Designing an antibody Fv against a BrnT family toxin

Target, a BrnT family toxin from Luteibacter: MTGPRFEWDDEKARKNLSKHGITFTSAAEVFKDAWVLEEPDDRDYSEHRHIAIGVANRQTLFVVFTPRGESIRLISARKAARHEFTRYWNNRLLHA

Starting Fv: VH: QVQLVQSGAEVKKPGASVKVSCKASGYTFTKYYTSWVRQAPGQGLEWMGVINYLGNKHYAQKLQGRVTMTTDTSTSTAYMELRSLRSDDTAVYYCARAQPDNRIVWGQGTTVTVSS VL: DIQMTQSPSSLSASVGDRVTITCRASEDIDTYLSWYQQKPGKAPKLLIYAADTLLTGVPSRFSGSGSGTDFTLTISSLQPEDFATYYCQQKSSSGTFGQGTKLEIK

Computed backbone of the complex, before any changes:
Amino acid sequence: MTGPRFEWDDEKARKNLSKHGITFTSAAEVFKDAWVLEEPDDRDYSEHRHIAIGVANRQTLFVVFTPRGESIRLISARKAARHEFTRYWNNRLLHA
Amino acid sequence: QVQLVQSGAEVKKPGASVKVSCKASGYTFTKYYTSWVRQAPGQGLEWMGVINYLGNKHYAQKLQGRVTMTTDTSTSTAYMELRSLRSDDTAVYYCARAQPDNRIVWGQGTTVTVSS
Amino acid sequence: DIQMTQSPSSLSASVGDRVTITCRASEDIDTYLSWYQQKPGKAPKLLIYAADTLLTGVPSRFSGSGSGTDFTLTISSLQPEDFATYYCQQKSSSGTFGQGTKLEIK
Repeated sequence: MTGPRFEWDDEKARKNLSKHGITFTSAAEVFKDAWVLEEPDDRDYSEHRHIAIGVANRQTLFVVFTPRGESIRLISARKAARHEFTRYWNNRLLHA
Repeated sequence: QVQLVQSGAEVKKPGASVKVSCKASGYTFTKYYTSWVRQAPGQGLEWMGVINYLGNKHYAQKLQGRVTMTTDTSTSTAYMELRSLRSDDTAVYYCARAQPDNRIVWGQGTTVTVSS
Repeated sequence: DIQMTQSPSSLSASVGDRVTITCRASEDIDTYLSWYQQKPGKAPKLLIYAADTLLTGVPSRFSGSGSGTDFTLTISSLQPEDFATYYCQQKSSSGTFGQGTKLEIK
């Protein structure tokens, strides 16, 4: 096996697709993005949540996840808001 | 103050491989991206690819199948290996990394000469 | 990979001249373009990113403009230290550089 394994609650994944139009299988591709931005979630709940901003399928996504050992548990995924989009692209443009 | 120190010059024959290292010093960090760029004598810059701290990579299309980029986070070192070397791979190879203050730090360059 | 074409390939100019260098992308790259300066024997230096955003410490005589496929770097009044080779780089899908524009003293 190469790369991290992904896990999620199937009911949350179904609701996320209905609400945001983003599947968790698509959102997992963000973690293959060489320019992904990863940071702790400032709204830190009891699960030690993190966010990732990255590109999957030509969309810039905002993904909420929790690290679980060698796995990544996906919690939610949506299109990046304007300021999140700008943070991602500014970071990417500062790399050669 | 971050410095990128690259491995020394290499002389190789066609068909061989070369592996260039790029070590960061001056602070400890965990989330970095290393770009690799080369420049043949008297020629322009050629982007080779990028690798991040997770091991995610994106290679230039022309180098797919011949290049491998890796990282060792415990030593803050990135590596670029180019296989099946040809004479037109003769170049100075640079690593580069962005800084938190929006500056790019470049390694000193590694000269790779491929000749028969 | 997206192709980047710079014009001109070389340029002779005098101190005090206004210099314009262009870069054209083979497809729409939005504003995802950077400009670099390189002097002989040295690593490149980033001047401008996001088409028009000047890096801190870069002289205000440098400016960038454009979006989509056509981009311009302008030096409003050329100084002796500006004689160098200039590169554009797209960051829309990879990191392709243009072939460079060598700026020489007349």

The site had two parts: a stretch from Phe31 to Glu39, running from helix through loop into strand, and the C-terminal helix and tail, ending in Leu93, Leu94, His95 and Ala96. The heavy chain held the first part, largely through hydrogen bonds to its backbone and packing around Ala34 and Trp35. Both chains enclosed the second.

Binder residues carry the prefix H: (heavy) or L: (light), target residues have none, and numbering is sequential along each chain. None of these binders was made or assayed, so all structures and binding effects are predictions. Each candidate was compared with its parent, the best design up to that point.

1. H:L54R, in CDR-H2, was predicted to strengthen binding. The leucine had only grazed Val36, whereas the arginine lay against Glu38 and formed a salt bridge with it. Pairing this acidic side chain with a positive charge probably supplied the gain. The candidate became the parent.

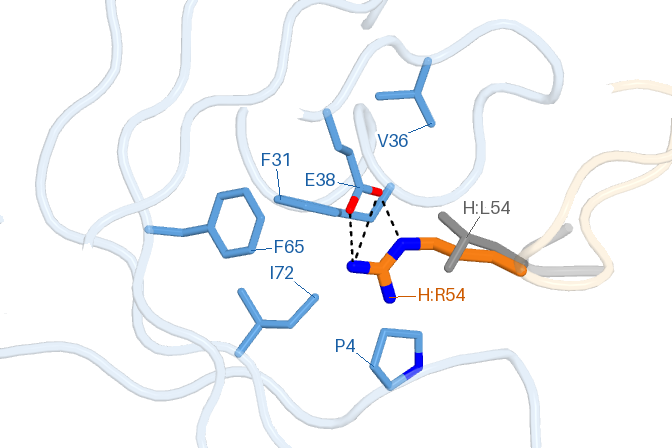
H:L54R near Val36 and Glu38, with the old side chain in gray, the new one in orange and target residues in blue. In every panel, a dashed line is a polar contact in that particular model; the description keeps to bonds found in a majority of the models.

2. H:R54K was computed to be unfavorable. Lysine kept both the packing and the salt bridge at Glu38, but neighboring H:Tyr53 no longer rested against that residue. Charge alone therefore seemed insufficient, and the flat guanidinium group of arginine may have organized this corner better. H:Arg54 stayed.

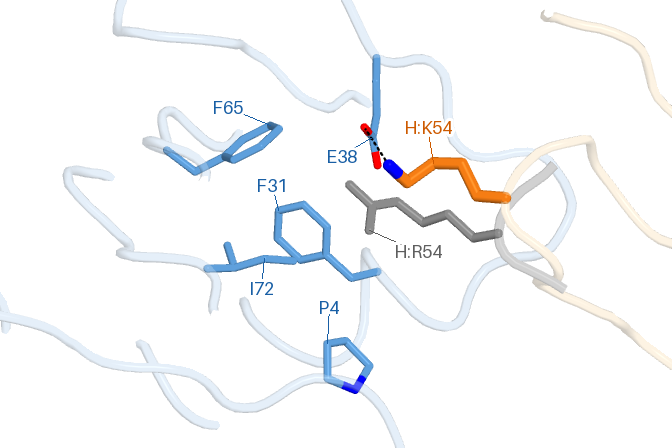
H:R54K with Glu38, Phe65 and Ile72.

3. With L:Y32I + L:L55F + L:S92T + L:S93A, the Fv was less likely to bind, by the model. L:Phe55 and L:Leu46 gained packing against Leu94, and the other substituted positions kept their contacts. In the heavy chain, however, H:Lys31 and H:Asn56 lost hydrogen bonds to the backbone of Glu38 and Asp33, respectively. These losses may have outweighed the new packing, and the set was discarded.

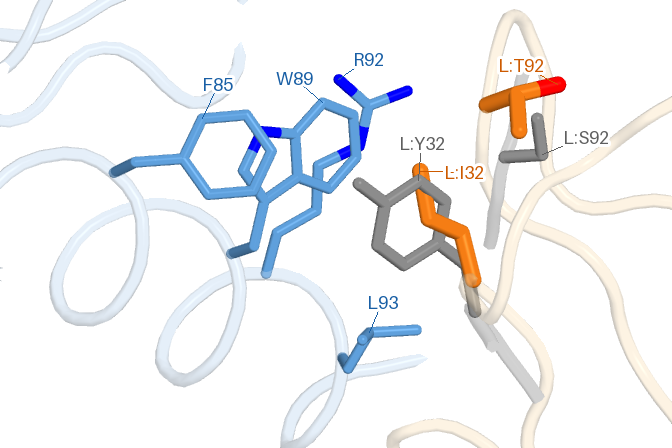
L:Y32I and L:S92T with Trp89, Arg92 and Leu93.

4. L:Y32R left predicted binding about the same. This CDR-L1 position lay against Trp89 and Leu93 before and after, suggesting that the hydrocarbon stem of arginine could stand in for the aromatic ring. The parent was retained.

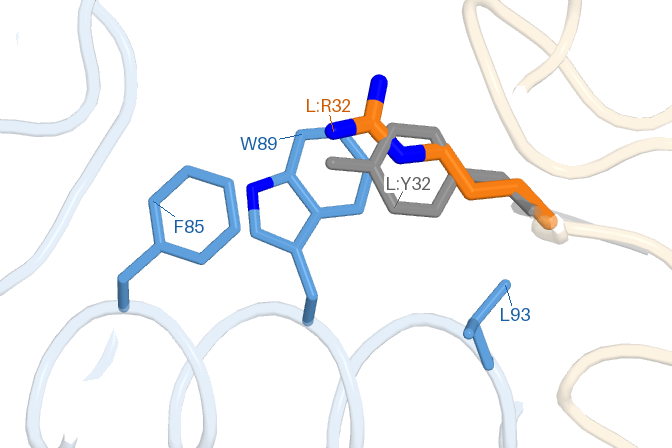
L:Y32R beside Phe85, Trp89 and Leu93.

5. H:K31Q + L:S34F + L:Y49V + L:L55K was predicted to weaken binding greatly, and it was dropped. In the parent, H:Lys31 had bonded to the Glu38 backbone, framework L:Tyr49 had covered Leu93 and Leu94, and L:Ser34 and L:Leu55 had lain at the edge of those leucines. The candidate could not be placed reliably on the target, so no new contacts were available to explain the loss.

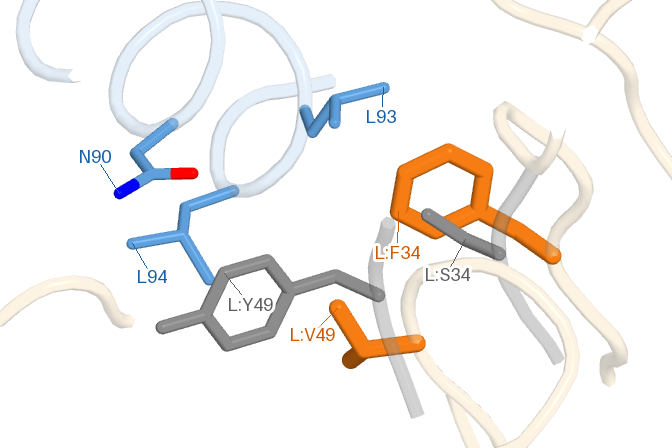
L:Y49V and L:S34F with Asn90, Leu93 and Leu94.

6. H:F29S was computed to be roughly neutral. Neither side chain at this CDR-H1 position made a lasting contact with the target, which was consistent with so large a chemical change having so little effect. It was not carried forward.

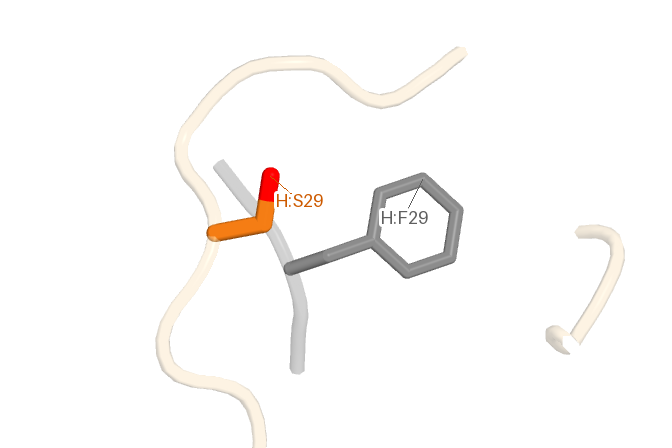
H:F29S, with no target residue near enough to be drawn.

7. The combination L:Y49F + L:A50Q + L:S92N was predicted to weaken binding. L:Phe49 kept both target leucines and added Asn90, L:Gln50 packed against Leu93 more fully than alanine had, and L:Asn92 preserved the main-chain hydrogen bond to Arg92. These contacts did not account for the decline. The parent stood.

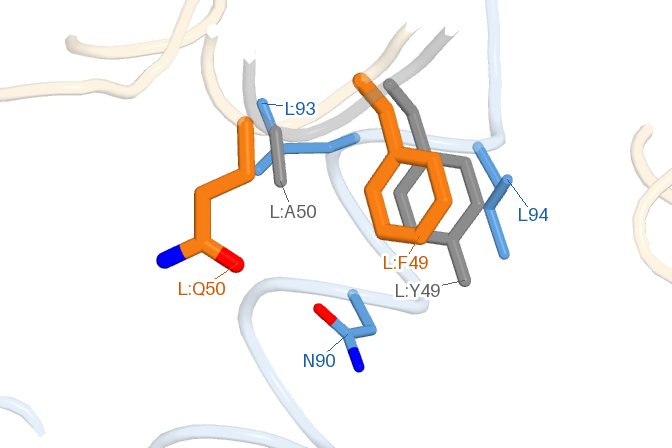
L:Y49F and L:A50Q with Asn90, Leu93 and Leu94.

8. H:K31T + H:R54K + H:N102M + L:Q89W made binding far less likely, by the model, and was rejected. The first two substitutions altered partners of Glu38, the third altered a partner of Leu94, and the fourth put tryptophan where glutamine had just reached His95 and Ala96. No dependable structure emerged. H:R54K had already been unfavorable alone, and crowding of the target's tail may have compounded it.

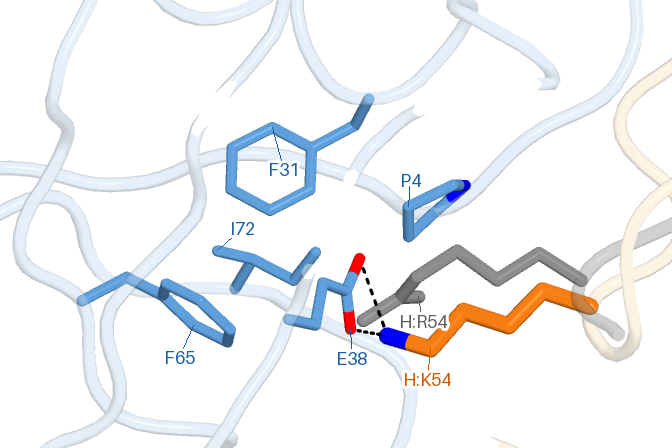
H:R54K with Phe31, Glu38 and Phe65.

9. H:S35R + H:A98L + L:Y49M was computed to be strongly unfavorable, leaving the parent in place. The original residues had contacted Ala96, His95 and the Leu93–Leu94 pair, respectively, and the candidate's binding geometry was too uncertain to read. Because little H:Ser35 had hydrogen-bonded to the Ala96 backbone, arginine plausibly took up space the tail needed, although its effect was not isolated.

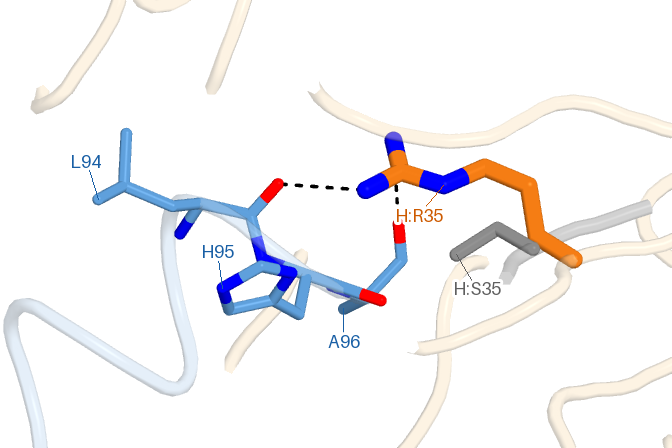
H:S35R with Leu94, His95 and Ala96.

10. On its own, L:Y32I made no appreciable difference to predicted binding and was not kept. Isoleucine met Trp89 and Leu93 as tyrosine had. The decline in candidate 3 thus probably arose from the other substitutions or from their combination.

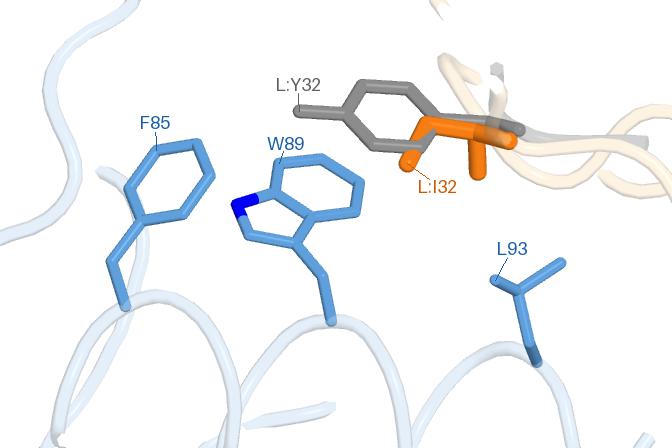
L:Y32I beside Phe85, Trp89 and Leu93.

11. H:T34I + H:A98L + L:Y32R + L:G95P was computed to be favorable, and all four entered the parent. In CDR-H3, H:Leu98 reached Leu94 as well as His95. In CDR-L3, L:Pro95 met Trp35, whereas glycine had made no stable contact. L:Arg32 kept the contacts of tyrosine, and H:Ile34, like threonine, stayed off the target. Framework H:Trp47 and L:Leu46 also gained packing against Trp35 and Leu94, respectively. The added nonpolar contact apparently outweighed the hydrogen bonds lost from H:Tyr33 to Trp35 and from L:Ser92 to Arg92, but no single substitution could be credited.

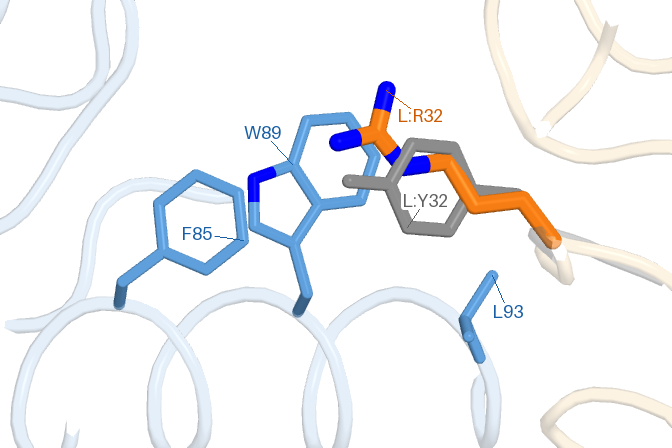
L:Y32R with Phe85, Trp89 and Leu93.

12. H:N56I + H:H58E + L:S94T was predicted to strengthen binding. In CDR-H2, H:Asn56 had hydrogen-bonded to the backbone of Phe31 and Asp33; isoleucine instead packed against Phe31, Lys32 and Ala34, suggesting that this patch suited a nonpolar partner. H:Glu58 largely gave up the histidine's contact with Trp35, and H:Trp47 and L:Pro95 lost theirs. L:Thr94 did not engage the target, but nearby L:Lys91 and L:Ser92 gained hydrogen bonds with Arg92. The three substitutions passed into the parent together, their separate shares unknown.

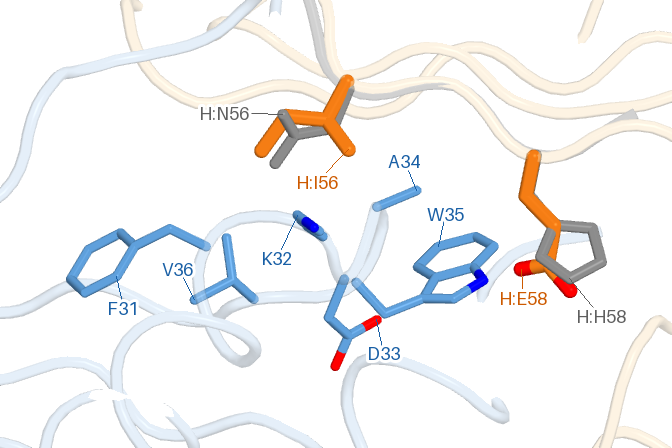
H:N56I and H:H58E along the target from Phe31 to Val36.

13. By the model, H:Y53D + H:L98I + L:R32A was much less likely to bind. H:Tyr53 had bonded to the Val36 backbone and leaned on Glu38; aspartate did neither, and its charge may have been repelled by Glu38. L:Ala32 lost Trp89 and scarcely reached Leu93, while H:Ile98 kept the contacts of leucine. The two shortened side chains were therefore the likelier causes. The candidate was set aside.

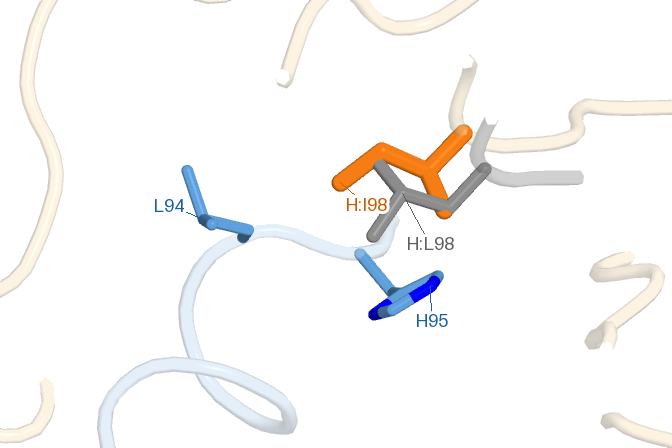
H:L98I with Leu94 and His95.

14. H:E58K + H:A96V + L:S34F was predicted to weaken binding sharply and was not adopted. H:Lys58 restored packing against Trp35, but L:Phe34 lost the hydrogen bond that serine made to the Leu93 backbone in this parent. H:Val96 had no stable target contact, and H:Trp47 lost its bond to the target's Ala96. A disturbed fit around the tail was a plausible explanation.

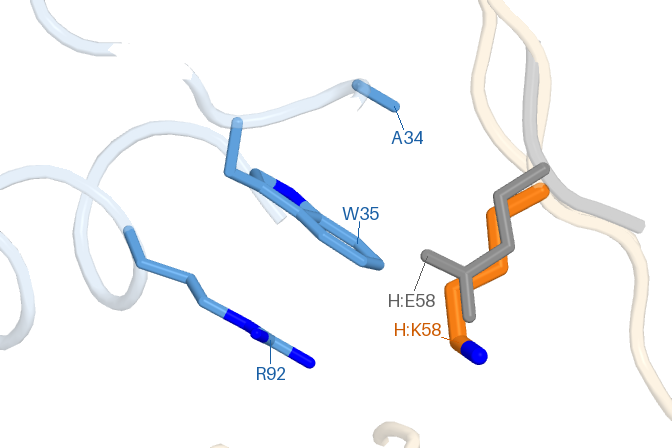
H:E58K with Ala34, Trp35 and Arg92.

15. The set H:N52R + L:Y49E + L:S93R was computed to be highly unfavorable. H:Arg52 lost the asparagine's hydrogen bond to the Ala34 backbone, and adjacent H:Tyr53 lost its hold on Val36 and Glu38. L:Glu49 kept Leu94 but not Asn90 or Leu93, while L:Arg93 brought a positive charge close to the target's Arg58. Any of these changes could have contributed, and none was kept.

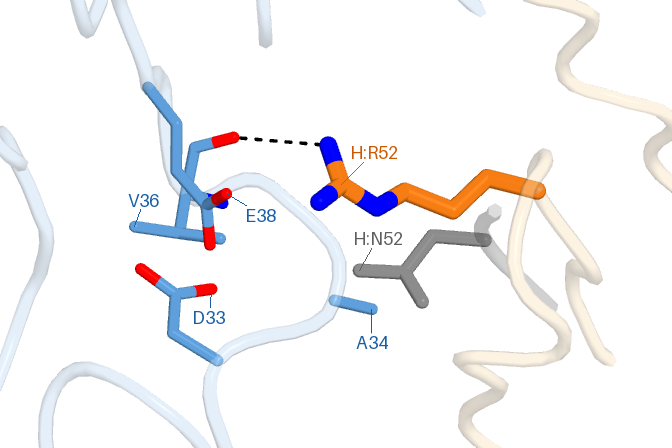
H:N52R with Asp33, Ala34, Val36 and Glu38.

16. H:Y33N + H:E58L + L:S34W left the Fv far less likely to bind, by the model. In CDR-H1, H:Tyr33 had bridged both parts of the site, touching Ala34, Trp35 and His95 and bonding to the Val36 backbone. Asparagine kept His95 and bonded to the Ala34 backbone, but lost Trp35 and Val36. H:Leu58 met Trp35, and L:Trp34 retained a bond to Leu93 while pressing against Leu93 through Ala96. That extra contact may have reflected crowding more than fit. The parent was unchanged.

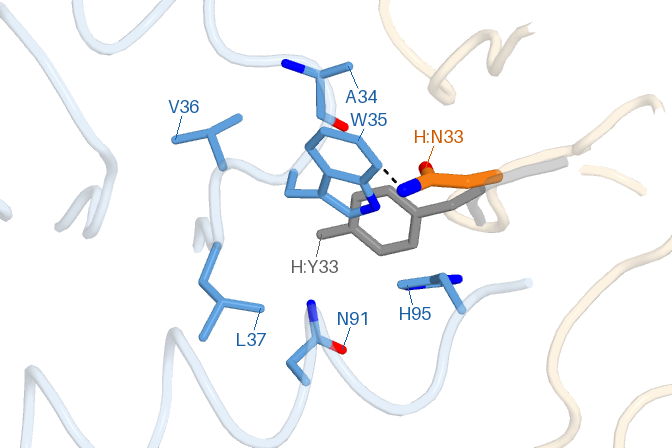
H:Y33N with Ala34, Trp35, Val36 and His95.

17. L:R32M was computed to be about neutral, so arginine remained. Methionine kept Trp89 and Leu93 and extended to Phe85, and H:Lys31 gained a salt bridge with Glu38. These additions brought no clear benefit, and the position again appeared tolerant of side chains large enough to reach the helix.

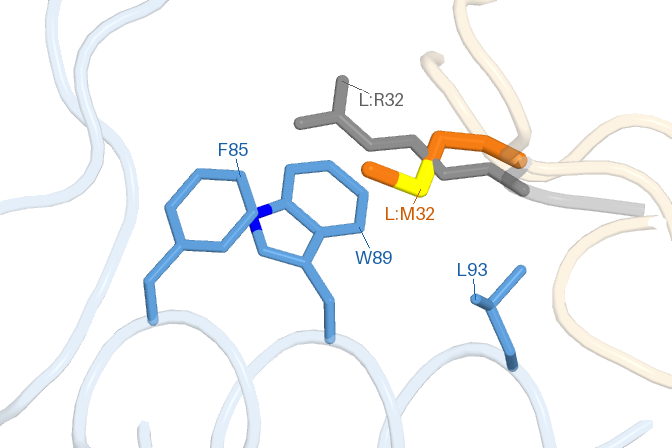
L:R32M beside Phe85, Trp89 and Leu93.

18. L:S34F alone was predicted to weaken binding greatly and was rejected. Phenylalanine packed against Leu93 but could not replace the serine's hydrogen bond. L:Leu46 also lost Leu94, and the L:Lys91 main chain lost its bond to Arg92. Since the candidate with tryptophan here had fared badly even with the bond to Leu93 intact, excess bulk was the likelier common cause, and it may also have undermined candidates 5 and 14.

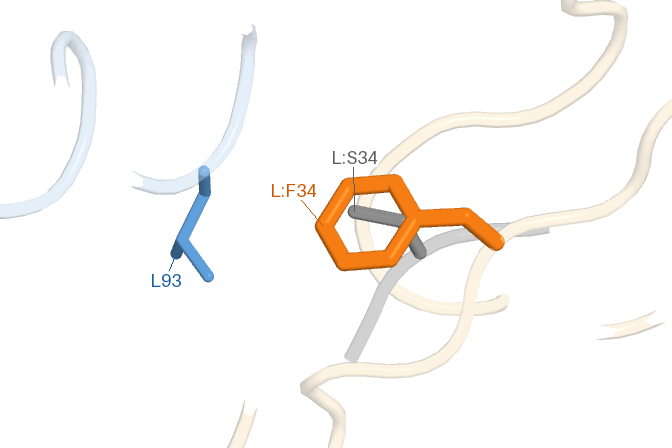
L:S34F beside Leu93.

Candidate 12 was the best design overall and was predicted to bind far better than the starting Fv. It carried H:T34I + H:L54R + H:N56I + H:H58E + H:A98L + L:Y32R + L:S94T + L:G95P.

Final Fv: VH: QVQLVQSGAEVKKPGASVKVSCKASGYTFTKYYISWVRQAPGQGLEWMGVINYRGIKEYAQKLQGRVTMTTDTSTSTAYMELRSLRSDDTAVYYCARLQPDNRIVWGQGTTVTVSS VL: DIQMTQSPSSLSASVGDRVTITCRASEDIDTRLSWYQQKPGKAPKLLIYAADTLLTGVPSRFSGSGSGTDFTLTISSLQPEDFATYYCQQKSSTPTFGQGTKLEIK

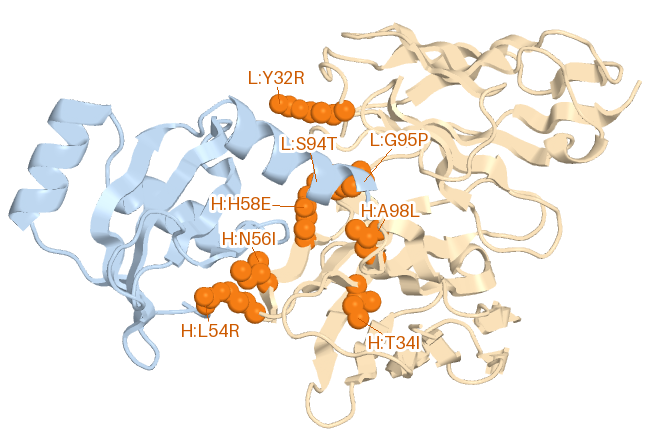
The final complex, with the target in pale blue, the binder in pale orange and side chains that differ from the start as orange spheres.

Along Phe31 to Glu38, the predictions favored H:Arg54 opposite Glu38, in preference to leucine or lysine. The best design also kept H:Tyr33, H:Asn52 and H:Tyr53 hydrogen-bonded to the target backbone and set nonpolar H:Ile56 against Phe31, although the evidence for these came only from combined substitutions.

At the C-terminus, the predictions favored nonpolar surface around Leu93 and Leu94, supplied by H:Leu98 and L:Tyr49, with small hydrogen-bonding residues at L:Ser34 and H:Ser35 leaving room for the tail. Of these, only L:Ser34 was varied alone. Tyrosine, isoleucine or methionine served about as well as L:Arg32 against Trp89. The clearest thing to avoid was a bulky aromatic in place of L:Ser34. Less certainly, the predictions also disfavored enlarging H:Ser35 or L:Gln89, shortening the interface tyrosines, and placing like charges near Glu38 or Arg58.